# An antibody Fv against Demequina PqqD

The target was coenzyme PQQ synthesis protein D (PqqD) from Demequina, possibly a single domain of it.

Target sequence: MIPDDALVTATWDDLIERDGQALALSGNDVSLLSELATAAVLFCAEGDATVSAIAAHLEELFGAPEGADTSAAVREVLTTLQNRGVVSITG

Starting Fv, numbered sequentially along each chain: VH: QVQLQQPGAELVKPGASVRLSCKASGYTPKSYYMYWVRQRPGQGLQSIGGILTYYDSTNFNERFKTKATLTVDKSSSIAYLQLNSLTSEDSAVYYCTRRQVTLTGGIKEYWGQGTLVTVSA VL: DIQMTQTTSSLSASLGDRVTISCRASQDVGNNLNWYQQKPDGTVKLLIYYTSNLQSGVSSRFSGSGSGTDYSLTIKNLEQEDIATYFCQQDVFGRWTFGGGTKLEIK

Predicted complex (target, then binder):
């Protein structure tokens, strides 16, 4: 499980955002990011951020999930982004 | 519960402008899309454009780029569609719809009942 | 704007039937493909989002599939309340385009 204080660092090579969705290039991978993933990535573009800071930011934007764990949802997004080379998680 | 309230009807003359309102009640997240969709009599749904509120970014379908203006008053939760230089071809029902992405990757979407705009000499 | 084409404008079927409605995009829309129902009274409702995800409160008789430029909505065990017009819709980069609609009638 990724700790709440793990540090998330942007690692994409290029990013194009339009109307809440981003297209990210990392190596030879091109990924069209969901709106949720895009918000996470744009937050990290302003500087490295902890998992808890990203979760707080996303909850502020989109509201708390009904009966769901915000941290669990955010960890799934961040894991997918790391697997695509878009972010790096250390902690 | 979230509801989007729109006036029932507007009667306008050719060449005039109209500003349509869409008032949200209930919970409103900081980031959501507000879209406007019209339906001419006997025809399908036609998207006009949308606004993403957190970033204040707007997009328009090409044919509405110079005809429509979109704004949101965040303090009152009222969205506005302004239409200029109206012709009889603009007579339609105009719906507002709010789309919210959830933290679990799902979508919540709400539709107003629509405003019937009639452009008549 | 990405064009969405539903070549079948109306479809007639019997109660209990399985029907499939097709939709073609002018370019690859990936998972940015949704399906809407408009009842005869004008009420519009999202049925399927991200190609195949069933919206909350929508009957499991509805399903969506497809990829690239070719998508379909399937309704099984057709019921009277399924009389409606069905629209596909793409939302790549937050810009919406609807197909022309397929009107479903029960004979």
């Amino acid at each position: 499980m990724i700790p709440d204080d793990a540090l998330v660092t942007a690692t994409w090579d290029d990013l194009i955002e339009r109307d809440g969705q981003a297209l990210a290039l990392s190596g030879n991978d091109v990924s069209l990011l969901s709106e949720l993933a895009t918000a996470a990535v744009l937050f990290c573009a302003e500087g490295d951020a902890t998992v808890s800071a990203i979760a707080a930011h996303l909850e502020e934007l989109f509201g708390a999930p009904e009966g769901a764990d915000t941290s669990a949802a955010v960890r799934e997004v961040l894991t997918t982004l790391q697997n695509r080379g878009v972010v790096s998680i250390t902690g | 519960q979230v509801q989007l309230q729109q006036p029932g009807a507007e009667l306008v003359k050719p060449g005039a402008s109209v500003r349509l309102s869409c008032k949200a009640s209930g919970y409103t997240p900081k980031s959501y899309y507000m879209y406007w969709v019209r339906q001419r009599p006997g025809q399908g749904l036609q998207s006009i454009g949308g606004i993403l509120t957190y970033y204040d970014s707007t997009n328009f379908n090409e044919r509405f780029k110079t005809k429509a203006t979109l704004t949101v008053d965040k303090s009152s939760s009222i969205a506005y569609l302004q239409l200029n230089s109206l012709t009889s071809e603009d007579s339609a029902v105009y719906y507002c719809t709010r789309r919210q992405v959830t933290l679990t990757g799902g979508i919540k979407e709400y539709w107003g009942q629509g405003t019937l705009v009639t452009v008549s000499a | 704007d990405i064009q969405m084409t539903q070549t079948t404008s109306s479809l007639s079927a019997s109660l209990g039937d399985r029907v499939t409605i097709s939709c073609r995009a002018s370019q690859d829309v990936g998972n940015n493909l949704n399906w809407y129902q408009q009842k005869p009274d004008g009420t519009v409702k999202l049925l399927i989002y991200y190609t195949s995800n069933l919206q909350s409160g929508v009957s499991s008789r509805f399903s969506g599939s497809g990829s690239g430029t070719d998508y379909s909505l399937t309704i099984k065990n057709l019921e009277q309340e399924d009389i409606a017009t069905y629209f596909c819709q793409q939302d790549v980069f937050g810009r919406w385009t609807f197909g022309g609609g397929t009107k479903l009638e029960i004979k």

All structures and binding outcomes described here were computed, and none came from an assay.

## The heavy chain around target Asp19

The first candidate carried heavy-chain Y33T/T58Y. Tyr33 had hydrogen-bonded to the backbone of target Asp19 and rested against Asp19 and Glu35, while Thr58 had only grazed Asp19. The pair was predicted to be tolerated, and the starting design remained the template, the best so far. Thr33 made no lasting contact, and Tyr58 stayed peripheral. A new salt bridge from light-chain Arg95 to target Asp19 may have offset the losses.

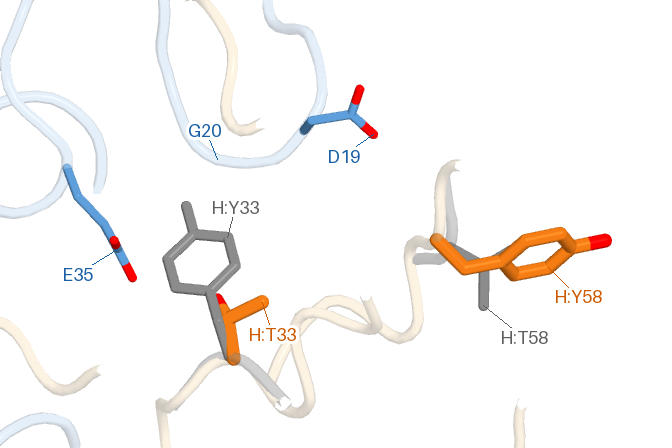
Heavy-chain Y33T/T58Y near target Asp19, Gly20 and Glu35, with old side chains in gray, new ones in orange and target residues in blue. Throughout, dashed lines are the polar contacts of just the one model drawn; some don't hold up in repeat predictions, and the text doesn't count them.

Heavy-chain N59G removed a side chain that had lain against target Asp19. The mutation was predicted to be neutral, leaving the template unchanged. Gly59 lost that contact while heavy-chain Val101 picked up target Leu36, so the asparagine appeared dispensable in this setting.

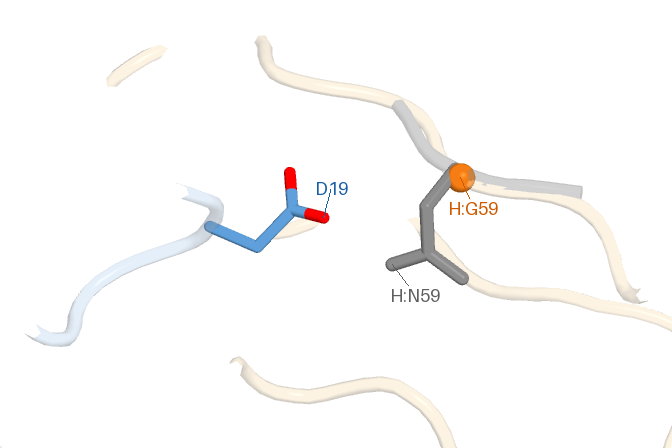
Heavy-chain N59G beside target Asp19.

## Target Leu32 and the acidic side chains

Heavy-chain K108L was combined with light-chain G30Y/D91N. Lys108 had formed a salt bridge with target Glu66, Gly30 had made no regular contact, and Asp91 had brushed target Gln21. Predicted to be tolerated, the set was not adopted. Tyr30 reached target Leu32, and heavy-chain Arg99 paired with target Glu35, but the Glu66 bridge and some packing by heavy-chain Leu103 disappeared. Gains and losses plausibly cancelled.

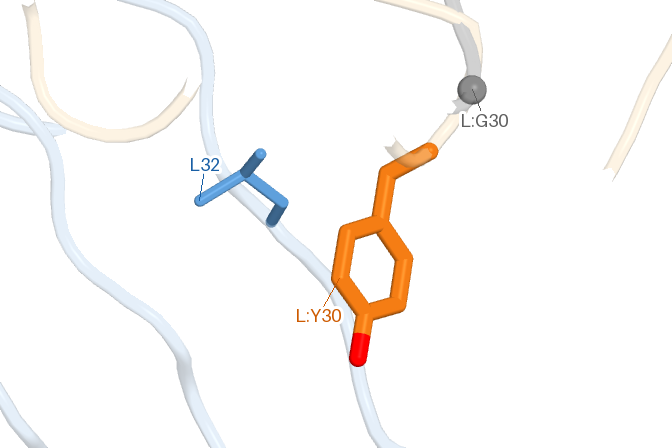
Light-chain G30Y beside target Leu32.

Heavy-chain Y33R replaced the tyrosine that lay against target Asp19 and Glu35. This mutation was predicted to be advantageous, and the candidate became the template. Arg33 preserved the hydrogen bond to the Asp19 backbone and added salt bridges to both acidic residues. A long, positive side chain probably complemented these carboxylates better than a neutral ring could.

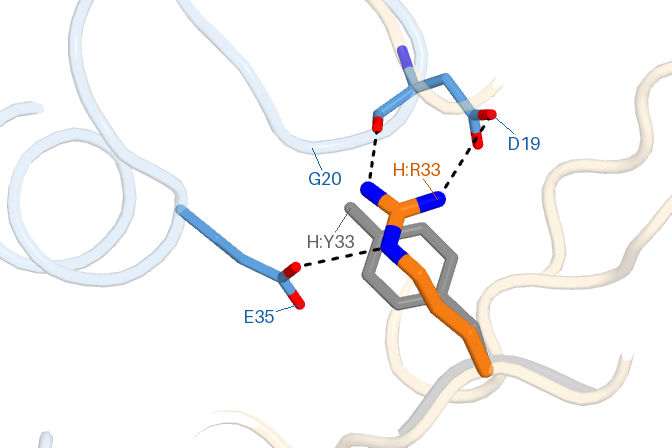
Heavy-chain Y33R with target Asp19, Gly20 and Glu35.

Light-chain G30E/N32Y altered two CDR-L1 positions: Gly30 had not engaged the target, and Asn32 by then only skimmed target Gln21 and Leu32. The prediction was advantageous, and both mutations were carried forward. Both new side chains packed against target Leu32, and Tyr32 hydrogen-bonded to the backbone of target Leu32 and Ser34. Their greater reach was a likely benefit, although this candidate could not apportion the credit.

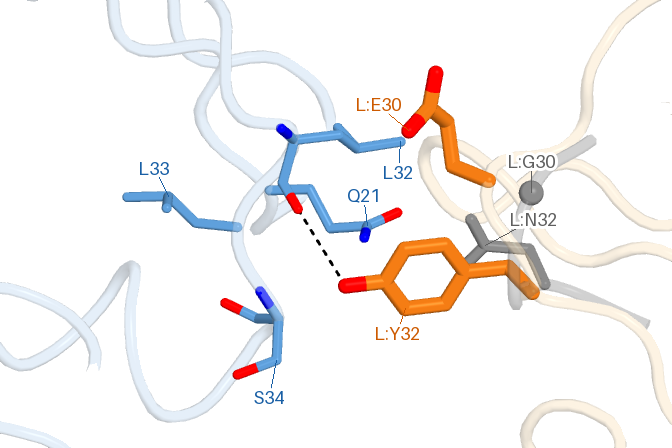
Light-chain G30E/N32Y with target Gln21, Leu32, Leu33 and Ser34.

## Target Phe62 and its surroundings

Heavy-chain P29L/R99K came with light-chain E30G. Pro29 had rested on target Phe62 and Glu30 on target Leu32, whereas Arg99 had no persistent partner. The combination was predicted to be damaging and was discarded. None of the replacements held a contact, and heavy-chain Lys30 lost its backbone hydrogen bond to target Leu61. Removing the proline may have loosened CDR-H1, but the lost light-chain packing could also have mattered.

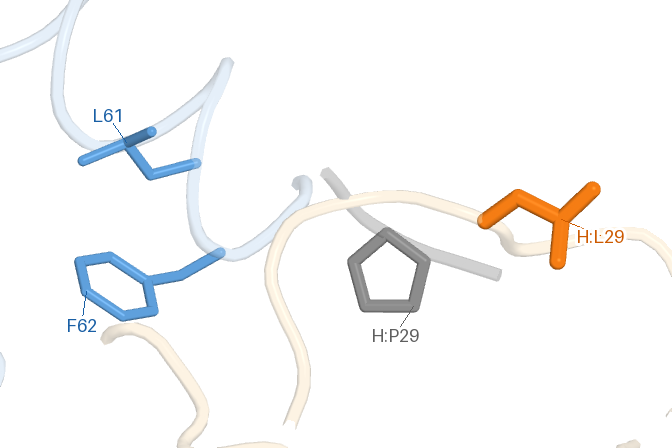
Heavy-chain P29L near target Leu61 and Phe62.

Heavy-chain P29V/L52E/S57A changed the same proline on target Phe62, a leucine at the fringe of target Asp19, Gly20 and Glu35, and a serine hydrogen-bonded to Asp19. These mutations were predicted to be tolerated, and the template stood. Val29 kept the Phe62 contact, Ala57 lay against Asp19, and Glu52 stayed clear of the target. A compact valine apparently could stand in for proline, and the serine's hydrogen bond did not seem essential.

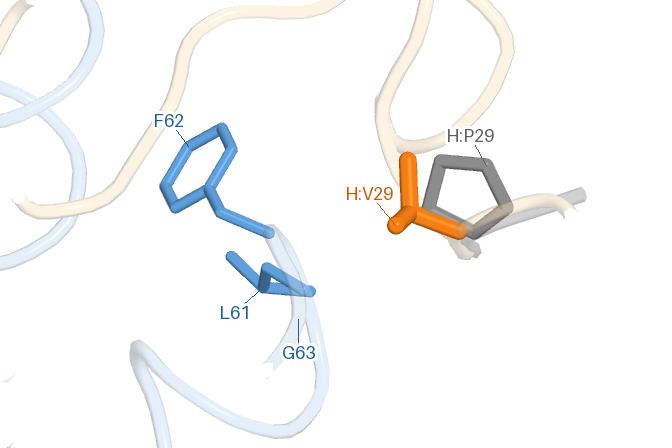
Heavy-chain P29V with target Leu61, Phe62 and Gly63.

## Target Glu35 and the adjoining segment

In heavy-chain R33D/G105V, Arg33 had held the backbone of target Asp19 and the carboxylate of Glu35, while Gly105 had scarcely met target Leu36. The pair was predicted to be damaging and was dropped. Asp33 set a negative charge beside Glu35, Val105 met target Ala72 and Ala73, and the binder shifted, breaking the salt bridge from heavy-chain Lys30 to target Glu60. Charge repulsion was the likeliest cause, though the valine may have contributed.

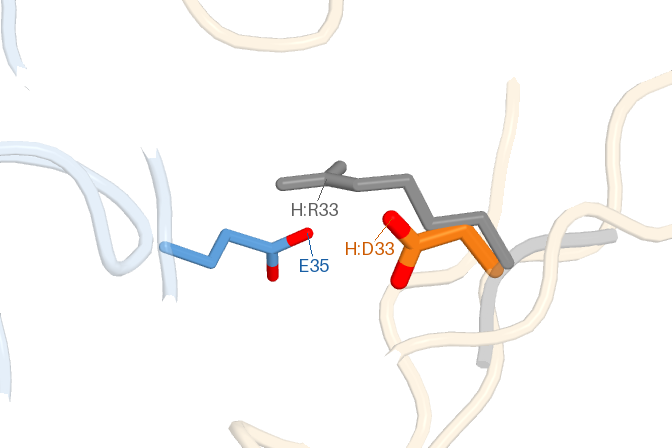
Heavy-chain R33D near target Glu35, with the old binder superimposed on the new pose.

Heavy-chain K108T with light-chain Y32N replaced the lysine paired with target Glu66 and the tyrosine bonded to the backbone of target Leu32 and Ser34. A damaging effect was predicted, so the template was kept. Thr108 had no partner, and Asn32 hardly reached Leu32. Since an earlier candidate had absorbed the loss of Lys108, the missing tyrosine was the stronger suspect.

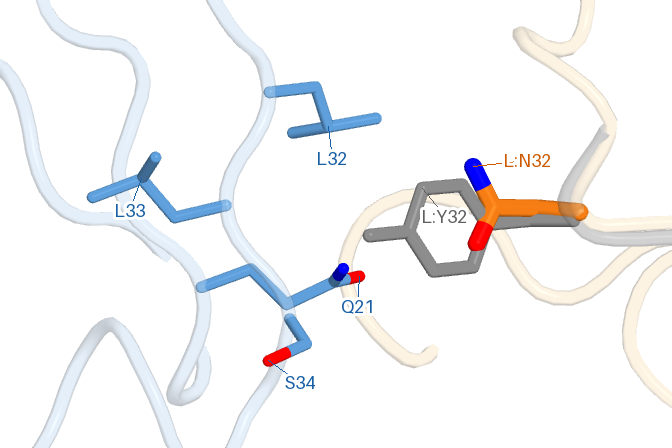
Light-chain Y32N with target Gln21, Leu32, Leu33 and Ser34.

Heavy-chain R33E was joined by light-chain N31D. Arg33 had engaged target Asp19 and Glu35, and Asn31 had stood apart from the target. This candidate was set aside, its mutations predicted to be damaging. Asp31 remained out of contact, while Glu33 faced the like charge of target Glu35. As with aspartate, turning an ion pair into a repulsion probably explained the decline.

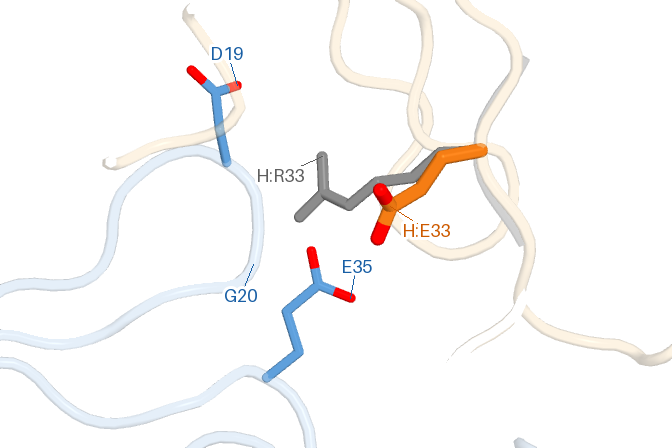
Heavy-chain R33E with target Asp19, Gly20 and Glu35.

## Nonpolar contacts and the heavy-chain loops

Heavy-chain V101Y was paired with light-chain F93E. Val101 had nestled against target Glu35 and Phe62. Phe93 had covered target Arg18, Gln21 and Leu32, with its backbone hydrogen-bonded to Gln21. The combination was predicted to be severely damaging and was rejected. No reliable complex emerged from which to read contacts. Tyrosine may have crowded the valine's site, or glutamate may have stripped away important aromatic packing.

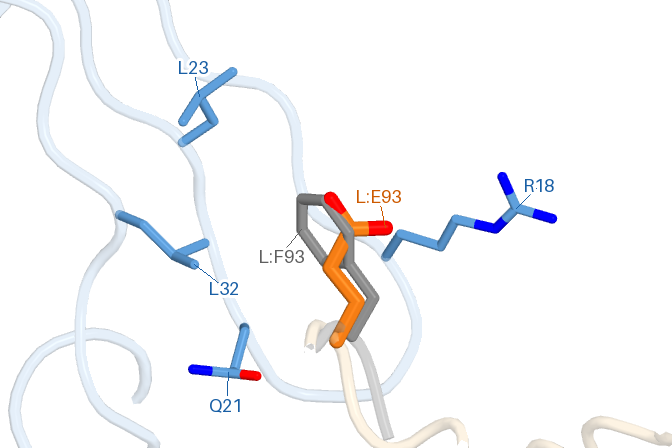
Light-chain F93E with target Arg18, Gln21, Leu23 and Leu32.

Heavy-chain Y55L/L103I changed a tyrosine resting on target Leu42 and a leucine set among target Leu58, Glu59, Phe62, Pro65 and Thr70. Both entered the template, the pair being predicted to be advantageous. Leu55 kept the Leu42 contact, and Ile103 exchanged target Phe62 for Val74. The aliphatic side chains may have fitted these largely nonpolar sites better. The contacts did not fully explain the gain, however, since several polar interactions vanished, including that of heavy-chain Lys108 with target Glu66.

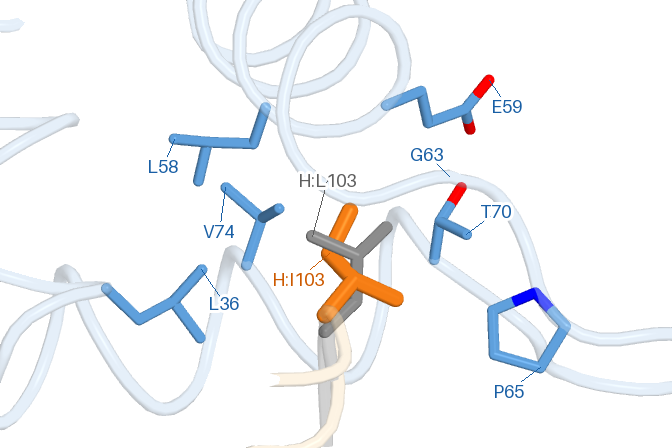
Heavy-chain L103I among target Leu36, Leu58, Glu59, Pro65, Thr70 and Val74.

Heavy-chain L52V/S57D revisited the leucine bordering target Asp19, Gly20 and Glu35 and the serine hydrogen-bonded to Asp19. These mutations were predicted to be strongly damaging and were not kept. Val52 packed against Asp19 and Gly20. Asp57 bonded to the Asp19 backbone but brought its charge close to target Glu17 and Asp19. Because alanine had been accepted at this position, repulsion seemed a better explanation than loss of the serine, although the valine was not tested alone.

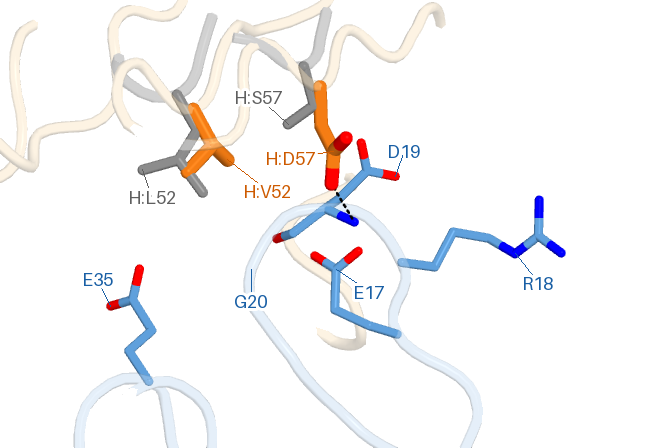
Heavy-chain L52V/S57D with target Glu17, Arg18, Asp19, Gly20 and Glu35.

## The target surface from Leu23 to Leu36 and its neighbors

Heavy-chain M34R/G105D accompanied light-chain E30W. Met34 had made no regular target contact, Gly105 had grazed target Leu36, and Glu30 had leaned on target Leu32. The set was predicted to be advantageous and supplied the next template. Trp30 spread across target Leu23, Val30 and Leu32, a nonpolar patch well suited to an indole ring. Asp105 hydrogen-bonded to target Ser34 and packed against Leu36, while Arg34 remained out of contact. Light-chain Tyr32 also gained bonds to the backbone of target Leu32 and Leu33. Any of these additions could have helped.

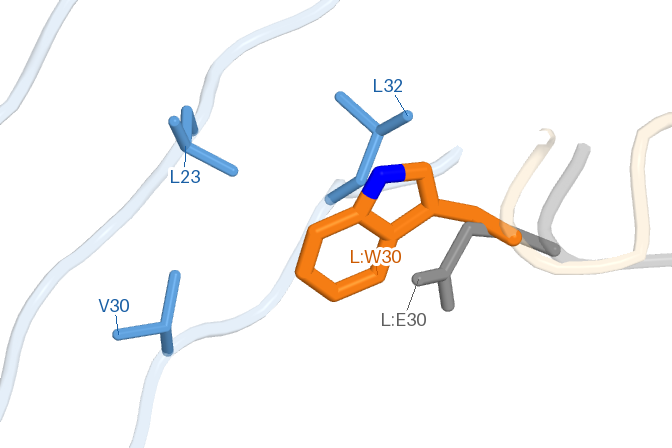
Light-chain E30W with target Leu23, Val30 and Leu32.

Heavy-chain L52E came with light-chain Y32W. Leu52 had lightly touched target Asp19 and Gly20, and Tyr32 had hydrogen-bonded along the backbone of target Leu32, Leu33 and Ser34. The exchange was predicted to be tolerated, without displacing the template. Glu52 packed against Asp19 and Gly20. Trp32 kept only the bond to Leu32 but lay along the whole segment, so its broader ring may have compensated for the lost hydrogen bonds.

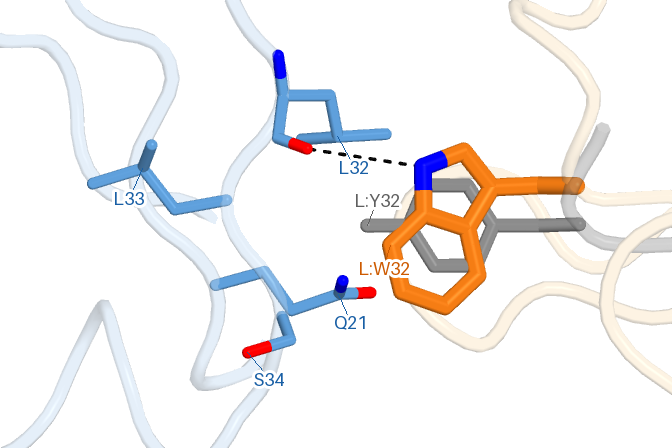
Light-chain Y32W with target Gln21, Leu32, Leu33 and Ser34.

Heavy-chain Y27F/T104I changed a tyrosine at the margin of target Phe62 and Gly63 and a threonine resting on target Ala73. The predicted effect was neutral, and neither mutation was retained. Phe27 made no lasting contact, while Ile104 settled on target Thr70. Neighboring Ile103 and Asp105 lost some packing as heavy-chain Pro29 regained target Phe62, suggesting that contacts had merely been redistributed.

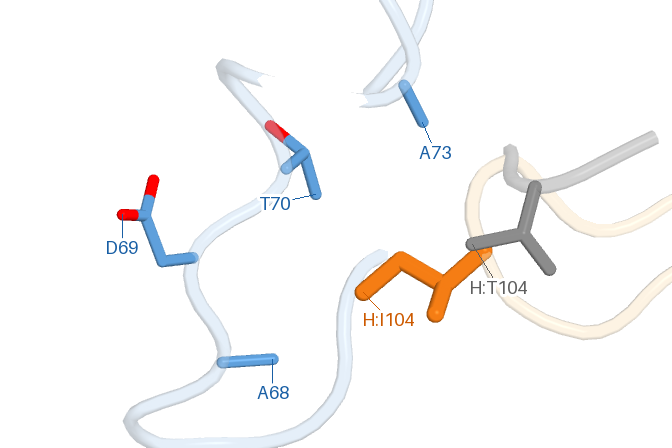
Heavy-chain T104I with target Ala68, Asp69, Thr70 and Ala73.

Light-chain Y32T shortened the residue that had packed against target Leu32 and Ser34 and bonded to the backbone from Leu32 to Ser34. On its own, this mutation was predicted to be damaging, and the template was retained. Thr32 scarcely reached the target, and light-chain Val92 also lost its contact with target Leu32. Taken with the asparagine and tryptophan results, this suggested that the position needed the reach and surface of a large ring.

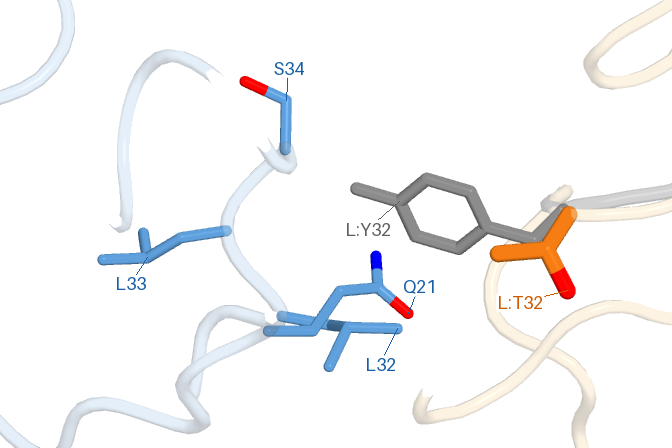
Light-chain Y32T with target Gln21, Leu32, Leu33 and Ser34.

## What the target asked of a binder

The best design carried heavy-chain Y33R/M34R/Y55L/L103I/G105D and light-chain G30W/N32Y. It was predicted to be far better than the starting Fv, with a confidently modelled interface.

Final sequence: VH: QVQLQQPGAELVKPGASVRLSCKASGYTPKSYRRYWVRQRPGQGLQSIGGILTYLDSTNFNERFKTKATLTVDKSSSIAYLQLNSLTSEDSAVYYCTRRQVTITDGIKEYWGQGTLVTVSA VL: DIQMTQTTSSLSASLGDRVTISCRASQDVWNYLNWYQQKPDGTVKLLIYYTSNLQSGVSSRFSGSGSGTDYSLTIKNLEQEDIATYFCQQDVFGRWTFGGGTKLEIK

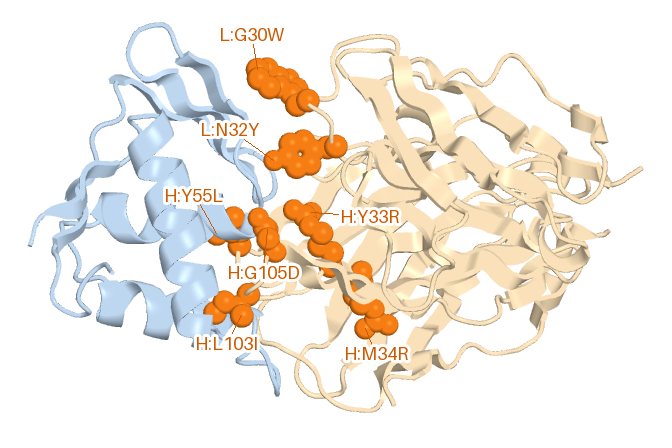
The final complex, with the target in pale blue, the binder in pale orange and side chains that differ from the start as orange spheres.

The predictions favored a positive side chain at heavy-chain position 33, where arginine joined target Glu35 to the Asp19 backbone. They also favored large aromatics on the light chain: tyrosine or tryptophan at position 32, along target Leu32 to Ser34, and tryptophan at position 30, over target Leu23, Val30 and Leu32. Only heavy-chain position 33 and light-chain position 32 had their importance shown by single mutations.

Elsewhere, the favored design placed nonpolar side chains on nonpolar surfaces, with heavy-chain Leu55 on target Leu42, Val101 on target Phe62, Ile103 between target Leu58 and Val74, and light-chain Phe93 on target Leu32. Heavy-chain Lys30 and Ser31 held the backbone of target Leu61, with Lys30 also bridging to Glu60, and heavy-chain Asp105 bonded to target Ser34.

The predictions disfavored candidates with acidic residues at heavy-chain positions 33 or 57, facing target Glu17, Asp19 and Glu35, although glutamate was tolerated at the more peripheral position 52. They also argued against small side chains at light-chain position 32, and most strongly against replacing heavy-chain Val101 with tyrosine together with light-chain Phe93 with glutamate, or pairing heavy-chain Val52 with Asp57.